Sequence changes in a minibinder against Comamonas DNA polymerase III subunit chi

A tryptophan on one of the target's helices is the most distinctive residue of the site studied here. The target was the chi subunit of DNA polymerase III from Comamonas, possibly a single domain of it, and the binder was an 89-residue minibinder. All structures, and every gain, loss or lack of effect described, were computed rather than measured.

Target sequence: MPSIAFHFNAPDKLDYACRFIRKALRHDARVTVVAPMDRLRALSGRLWKFAGHEFLAHAVYGDDAQLFALAPVHLVEQAMHSSYHEVLLHLGEYMPEGLEAFDRVVEVVSSFDEEDRAQARQRWRAYQQAGYQIERFDLVLKEGPSA

Starting binder sequence: SEAEFEFRILLLYLQVKRTLKRYRAEIPDREVRRAAADELAEPVAAYLRSQGASERGIRKFAKAIRDFAENGAPLSLELLRRVARGEDN

This is the structural model for those sequences.
């Protein structure tokens, strides 16, 4: 049964995803990212640029079978499309199906987008109702004005 | 190691080729495909430079990327391998 980690107050969810993926790859982990295709393509573009000299290798669902088999990061619309079960990085709207196969599920929540935050609250409740253990992390605390 | 290098080059080749195939399938305007290819070539160049590729070799592979995007000319894994090793100087 996976642990669920909610990371709140991300000023840029795709930037968070790039940093998460880079760290995971440095530890030789494999990552499954679940999101709608348009968001996956945006993430792919970010990954090309994020740390160009490191080349953050990834495959998108529908890529050539050889690439999908070899890449350490899978960008998929549904968790069932990936054979990697170490960590599911969720960038979609709804609680992903098939998450029970994973060791960890990572959620990230916008610091400003109210629709994203409302959707994240719904996912939180769904995880609670399903009996998952949830941890909360605050990614960014804004500095208050100087006195 | 040599095996890790060869593996990384294969991944880079496959990922670049897949991205270029998507550009050709989804972007009908040749000039927009060329611009997208030039944008893609930047991080590829950065990676190749970090692996010891010469600027001449990098420009050669960047041209191959552009040629694929514009007119479907095939992208060579062997060219990439030689460029990444600095053998196209």
């Amino acid at each position: 049964m996976p642990s669920i980690a909610f990371h709140f107050n991300a000023p840029d969810k795709l930037d968070y995803a790039c940093r998460f993926i880079r760290k995971a790859l440095r530890h030789d982990a494999r990552v499954t990212v679940v999101a709608p295709m348009d968001r996956l393509r945006a993430l792919s573009g970010r990954l090309w640029k994020f740390a160009g000299h490191e080349f953050l290798a990834h495959a998108v669902y529908g890529d050539d079978a050889q690439l999908f088999a070899l890449a350490p990061v899978h960008l998929v619309e549904q968790a069932m499309h990936s054979s990697y079960h170490e960590v599911l990085l969720h960038l979609g709207e709804y609680m992903p199906e098939g998450l029970e196969a994973f060791d960890r599920v990572v959620e990230v929540v916008s610091s400003f987008d109210e629709e994203d935050r409302a959707q994240a609250r719904q996912r939180w409740r769904a995880y609670q109702q399903a009996g998952y253990q949830i941890e909360r992390f605050d990614l960014v605390l804004k500095e208050g004005p100087s006195a | 190691s040599e095996a890790e290098f060869e593996f990384r080059i294969l991944l880079l080749y496959l990922q670049v080729k897949r991205t270029l195939k998507r550009y050709r399938a989804e972007i009908p305007d040749r000039e927009v495909r060329r611009a997208a290819a030039d944008e893609l070539a930047e991080p590829v160049a950065a990676y190749l430079r970090s692996q010891g590729a010469s600027e001449r070799g990098i420009r050669k592979f960047a041209k191959a990327i552009r040629d694929f995007a514009e007119n479907g000319a095939p992208l060579s894994l062997e060219l990439l391998r030689r460029v990444a090793r600095g053998e196209d100087n």

On the target, that tryptophan, Trp48, lay near a loop carrying Phe55 and His58, followed by Asp63 and a helix bearing Gln66, Leu67 and Leu70. The binder's first helix ran across these features, and its second met the target from Trp48 to Phe55. Each mutant carried one change and was compared with the baseline, the best design up to that point.

1. L10T was predicted to stabilize the complex. Leu10, in the binder's first helix, had only grazed the target's Gln66 and Leu70, and threonine kept a faint contact with Leu70. The binder's Arg18 also gained a hydrogen bond to the backbone of target Asp63. A smaller, more polar residue may suit this peripheral position, where leucine had little to pack against. The mutant became the baseline.

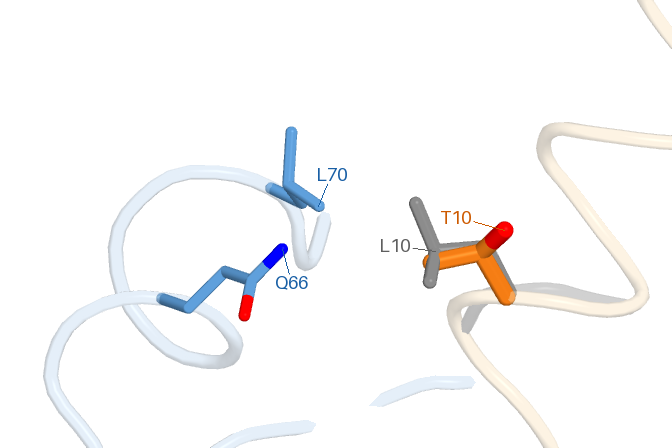
L10T beside target Gln66 and Leu70, with the old side chain in gray, the new one in orange and target residues in blue. These views use one predicted model apiece and draw its polar contacts as dashes; the discussion ignores those that don't recur across predictions.

2. With P43G, computed binding went down sharply. Pro43, in the binder's second helix, had rested against target Trp48, whereas glycine only brushed target Gly52. The binder's Arg8 lost its hydrogen bond to target Glu54 and its packing on Phe55, and binder Tyr47 left target His53. Exchanging a rigid ring for the most flexible residue probably loosened the surrounding interface. The change was not kept.

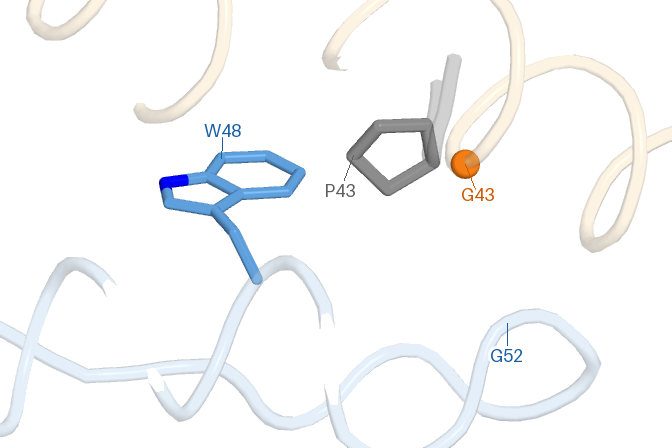
P43G with target Trp48 and Gly52.

3. L11E made the binder far less likely to bind, by the model. Leu11, in the binder's first helix, had lain against the target's Phe55 and Leu70, and the mutant could not be placed on the target with confidence. A carboxylate between these nonpolar side chains would presumably give up its water without finding a partner. Leucine was retained.

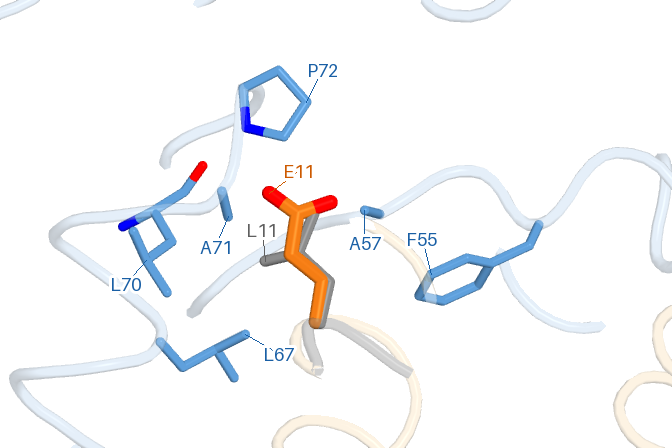
L11E laid onto the baseline pose, among target Phe55, Ala57, Leu67, Leu70, Ala71 and Pro72.

4. L40Y was expected to reduce affinity. Tyrosine in the binder's second helix packed on target Trp48 as leucine had, and the position gained a backbone hydrogen bond to that residue. Binder Glu26 also formed a salt bridge with target Arg41, a contact seen in the starting design but not in the baseline. However, binder Gln15 lost its packing on target Phe55 and Leu67, and binder Arg18 lost its hydrogen bond to the target's Asp63 backbone. The larger ring may have fitted at the expense of the first helix, and it was rejected.

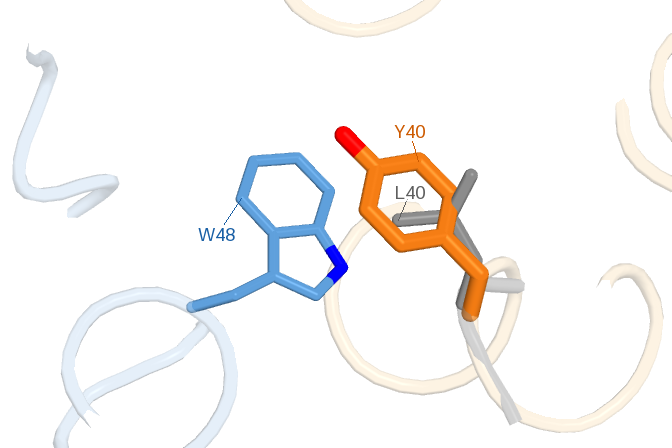
L40Y next to target Trp48.

5. V44E was predicted to destabilize the complex severely. Valine, in the binder's second helix, had been part of the nonpolar surface covering target Trp48, and no reliable binding mode emerged with glutamate. A longer, charged side chain was probably a poor match for the tryptophan ring. The baseline stood.

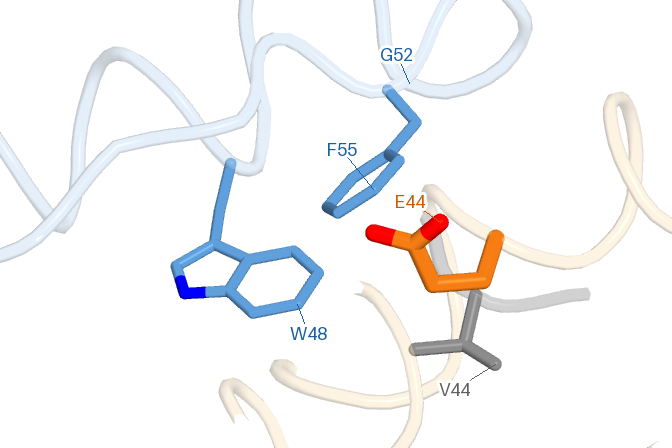
V44E superimposed on the baseline pose, with target Trp48, Gly52 and Phe55.

6. The modelled interface deteriorated greatly with Q15K. Gln15, in the binder's first helix, had packed among the target's Trp48, Phe55, His58 and Leu67, and hydrogen-bonded to both the backbone and the side chain of His58. The lysine mutant had no dependable placement. An amide can both donate and accept hydrogen bonds, whereas lysine only donates and would bring a charge into this enclosed space, which may explain the result. Glutamine stayed.

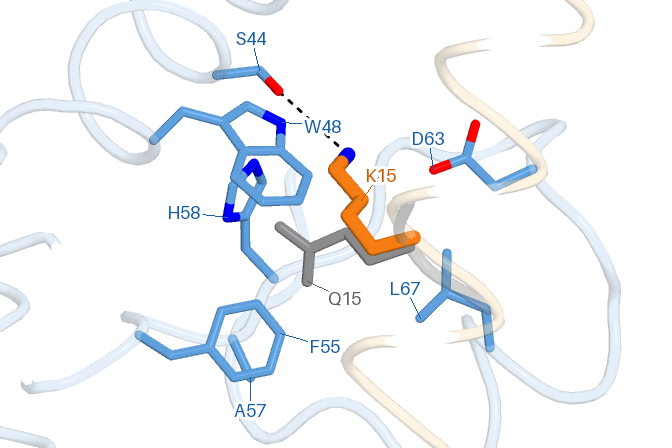
Q15K surrounded by target Trp48, Phe55, Ala57, His58, Asp63 and Leu67.

7. Y47E brought a large fall in computed binding. Tyr47, in the binder's second helix, had spanned the target's His53, Glu54 and Phe55, but glutamate reached only Phe55. Binder Arg8 lost its hydrogen bonds to the target's Glu54 and Phe55 backbone, and binder Leu11 came off Phe55. New packing and a hydrogen bond between binder Thr19 and target Trp48 did not compensate. The broad tyrosine ring appeared to support neighbouring contacts as well as its own, so losing it was costly. The mutant was discarded.

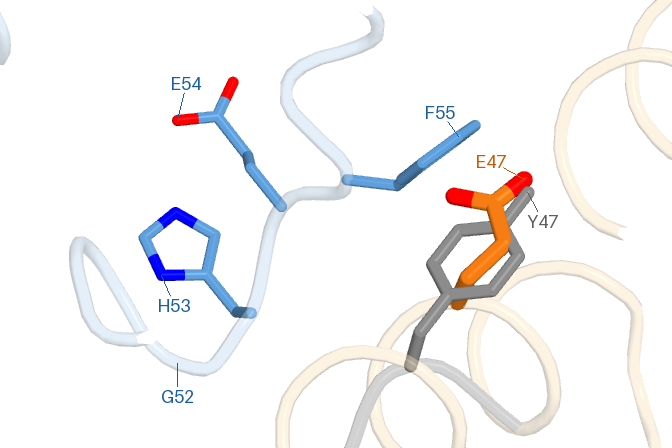
Y47E beside target Gly52, His53, Glu54 and Phe55.

8. T19I was expected to reduce affinity substantially. Thr19, in the binder's first helix, had scarcely reached target Trp48, while isoleucine packed against it. At the same time, binder Gln15 lost contact with target Phe55, and binder Tyr47 with target His53. The added bulk may have shifted the binder enough to spoil its fit along the loop. Threonine was kept.

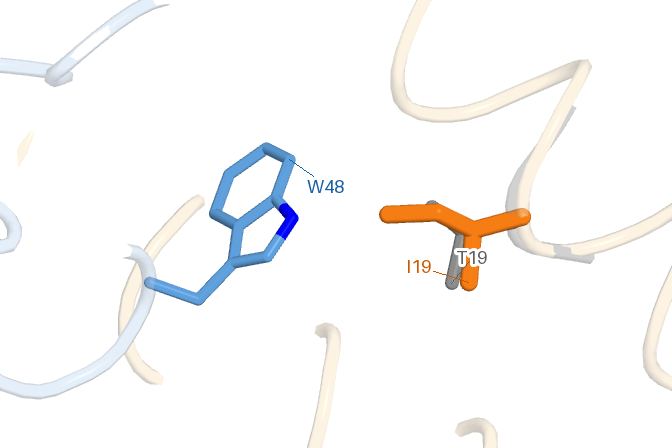
T19I next to target Trp48.

9. R8I left the binder much less likely to bind, according to the model. Arg8, in the binder's first helix, had hydrogen-bonded to the backbone of target Glu54 and Phe55 and lain against Phe55. Isoleucine cannot form such side-chain bonds and only skimmed Phe55. On the binder's second helix, Ala46 gained packing and Tyr47 a backbone hydrogen bond with target Gly52, but Tyr47 left target His53. The loss of arginine's hold on the loop was the likely cause, and the change was dropped.

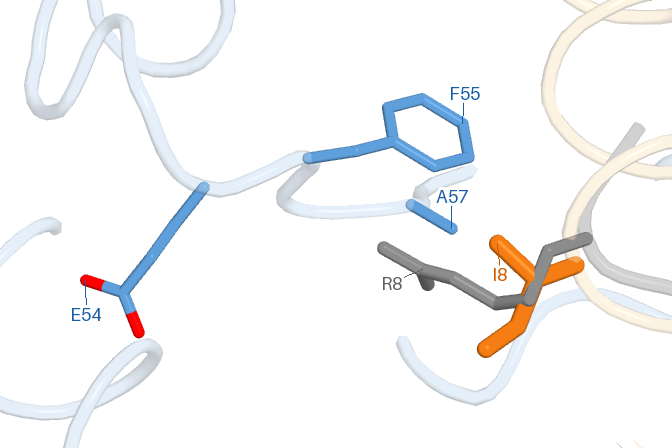
R8I with target Glu54, Phe55 and Ala57.

10. Y47H was predicted to destabilize the complex strongly. The binder's histidine still packed on target His53 and Phe55 and added a hydrogen bond to the His53 backbone, but it lacked tyrosine's contact with Glu54. Together with the glutamate mutant, this suggested that the position needed the full reach of the larger ring, although the contact differences were modest for so large an effect. Tyrosine remained.

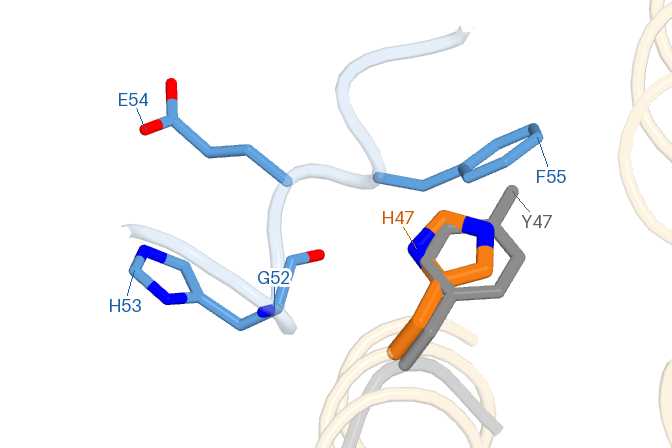
Y47H against target Gly52, His53, Glu54 and Phe55.

11. Computed binding also dropped steeply with R8Q. Although polar, the binder's glutamine made none of arginine's hydrogen bonds to the target's Glu54 and Phe55 backbone and had only a glancing contact with Phe55. Binder Leu11 gained packing on target Ala57, while binder Tyr47 again lost target His53. Polarity alone seemed insufficient without arginine's length and guanidinium group. The baseline was unchanged.

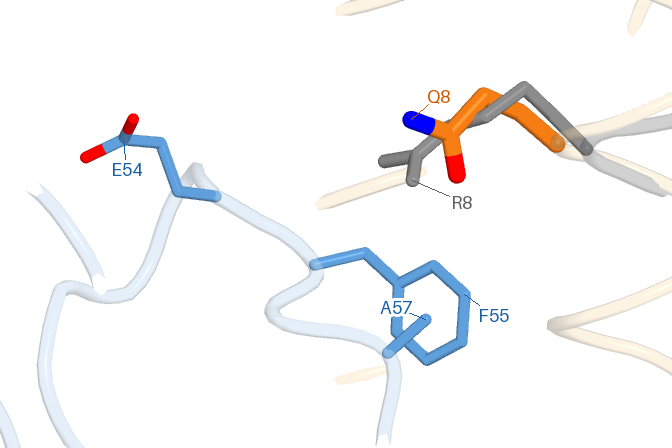
R8Q near target Glu54, Phe55 and Ala57.

12. With P43M, the modelled interface deteriorated markedly. The binder's methionine preserved proline's packing on target Trp48 and extended to Lys49. Binder Arg18 gained contact with target Leu67 but lost its hydrogen bond to the Asp63 backbone. As in the glycine mutant, binder Arg8 lost its bond to target Glu54 and its packing on Phe55. Because a smaller and a larger residue caused this same disturbance, proline probably mattered for the shape it gave the second helix. It was retained.

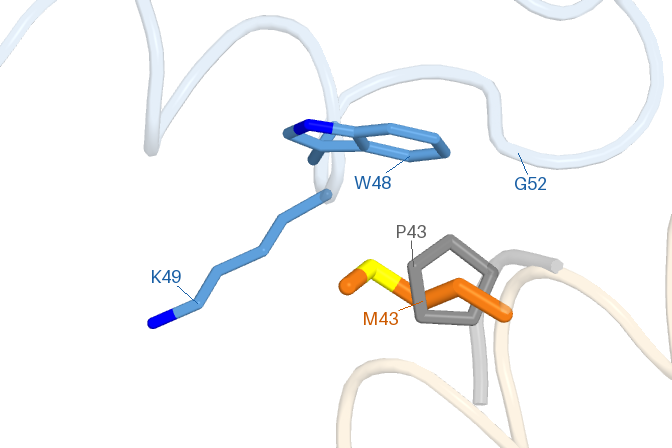
P43M with target Trp48, Lys49 and Gly52.

13. S50R left predicted affinity about the same. Ser50, in the binder's second helix, had hydrogen-bonded to the backbone of target His53, and arginine packed against that residue instead. Binder Arg18 traded its hydrogen bond to the target's Asp63 backbone for packing on Leu67, and binder Glu26 paired with target Arg41. These exchanges apparently balanced out at the edge of the site, and the change was not carried forward.

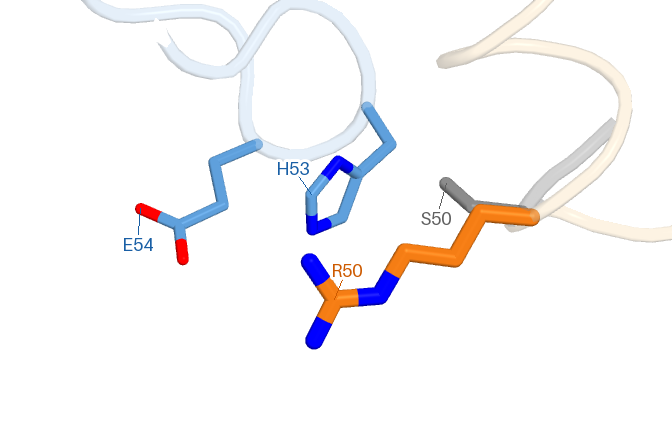
S50R beside target His53 and Glu54.

14. L11V was expected to reduce affinity greatly. The binder's valine still touched target Phe55 and Leu70, but binder Arg8 no longer packed on Phe55 and binder Tyr47 lost target His53. Valine is shorter than leucine and less favourable in a helix, so it may have filled the space poorly. With the glutamate result, this pointed to a need for both nonpolar character and leucine's size. The mutant was set aside.

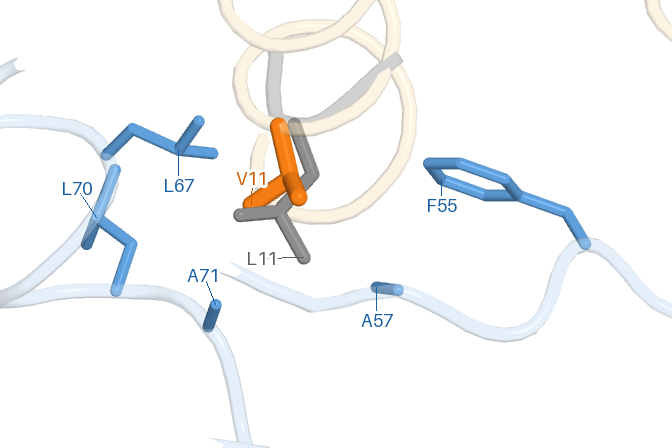
L11V among target Phe55, Ala57, Leu67, Leu70 and Ala71.

15. By the model, the L12R mutant was far less likely to bind. Leu12, in the binder's first helix, had bridged the rings of target Trp48 and Phe55, and with arginine the complex could not be modelled confidently. Arginine can stack on aromatic rings, but its length and charge were probably too much for this tight, nonpolar space. Leucine was kept.

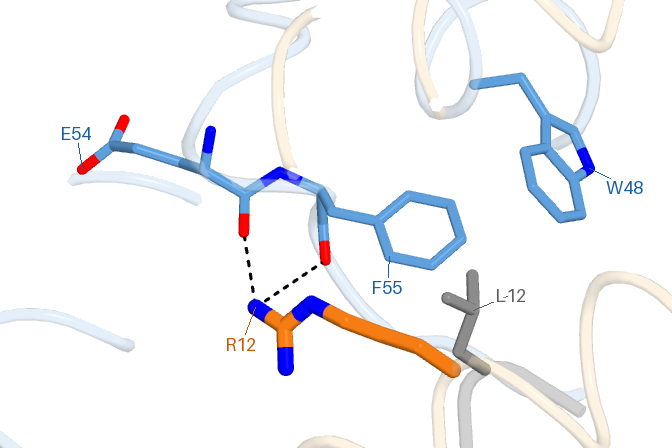
L12R with target Trp48, Glu54 and Phe55.

16. With R18S, computed binding went up. Arg18, in the binder's first helix, had formed a salt bridge and a backbone hydrogen bond with target Asp63, but it also sat close to the like-charged target Arg41. Serine still packed against Asp63 and hydrogen-bonded to it, and the salt bridge between binder Glu26 and target Arg41 returned. Relief of charge repulsion plausibly outweighed the lost ion pair. This mutant, carrying L10T/R18S, became the baseline.

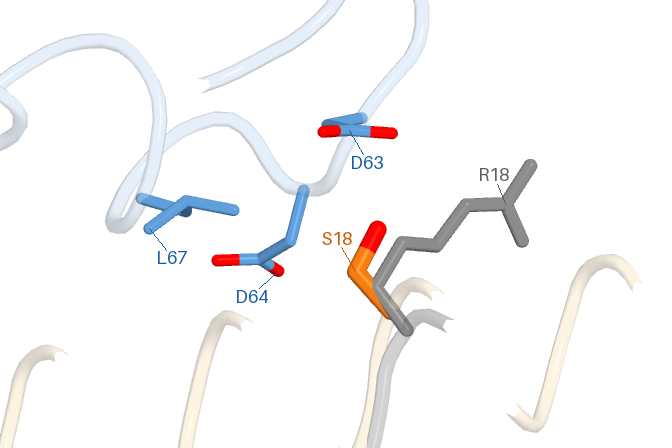
R18S near target Asp63, Asp64 and Leu67.

17. A46Q had no appreciable effect on the predicted stability of the complex. Ala46, in the binder's second helix, had only light contact with target Gly52 and His53. Glutamine packed on Gly52, while binder Leu11 lost contact with target Ala71. This marginal position seemed to have room for a larger polar residue without profiting from it, so alanine stayed.

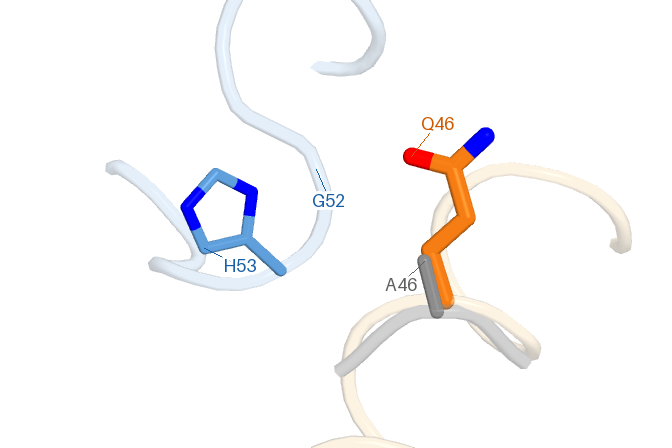
A46Q beside target Gly52 and His53.

18. The modelled interface deteriorated with L40N. The binder's leucine had packed on target Trp48, whereas the shorter, polar asparagine hardly reached it. Since the bulkier tyrosine had also fared worse, a medium-sized aliphatic side chain appeared to fit best. The change was rejected.

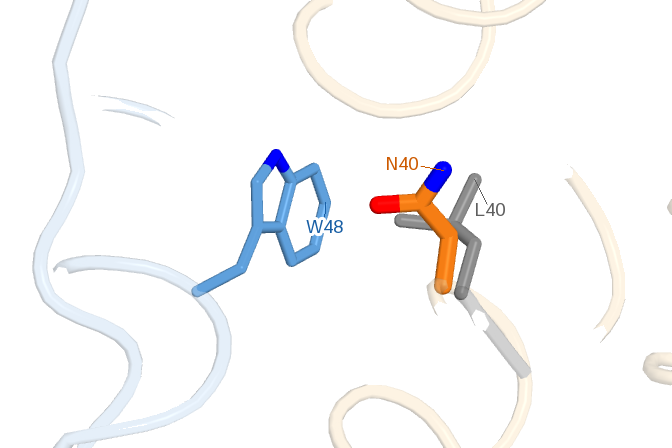
L40N next to target Trp48.

19. Computed binding was essentially unchanged by Q15N. The binder's asparagine kept the packing on target Trp48, Phe55 and Leu67 and the hydrogen bond to the His58 backbone, but lost glutamine's other contacts with His58. Binder Leu11 exchanged target Ala71 for Ala57. In contrast to lysine, a shorter neutral amide was tolerated, suggesting that the backbone bond mattered more than the bond to the histidine ring. The baseline kept glutamine.

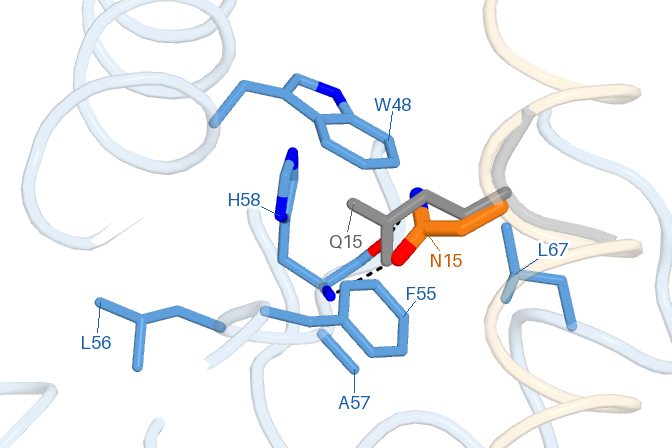
Q15N among target Trp48, Phe55, Leu56, Ala57, His58 and Leu67.

The best design overall was L10T/R18S. It had a confidently modelled interface and was predicted to bind far better than the starting design.

Final binder sequence: SEAEFEFRITLLYLQVKSTLKRYRAEIPDREVRRAAADELAEPVAAYLRSQGASERGIRKFAKAIRDFAENGAPLSLELLRRVARGEDN

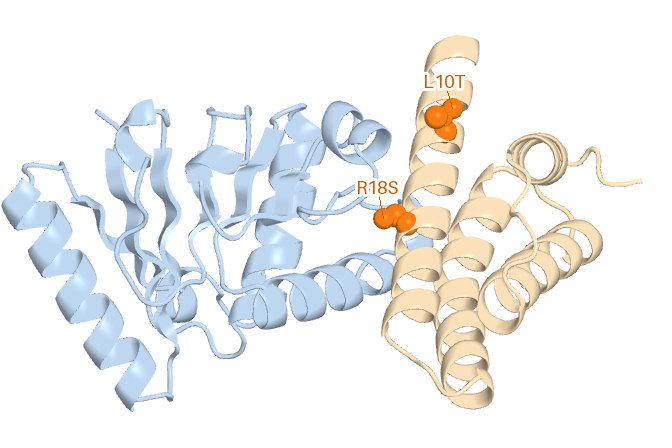
The final complex, with the target in pale blue, the binder in pale orange and the changed side chains, Thr10 and Ser18, as orange spheres.

For this target, the predictions favoured a closely fitted nonpolar surface over its Trp48, Phe55 and Leu70, supplied by the binder's Leu11, Leu12, Leu40, Pro43 and Val44. Along the target's loop, they favoured the binder's long Arg8 for backbone hydrogen bonds, a full tyrosine ring at position 47 and a neutral amide at position 15. Small polar residues were preferred at binder positions 10 and 18, the latter hydrogen-bonding to target Asp63 without placing a positive charge near Arg41. Binder positions 46 and 50 tolerated the larger residues tried. The predictions argued against charges at binder positions 11, 12, 15, 44 and 47, shorter side chains at 8, 11 and 40, replacement of Pro43, and extra bulk against target Trp48, where added contact came with losses elsewhere.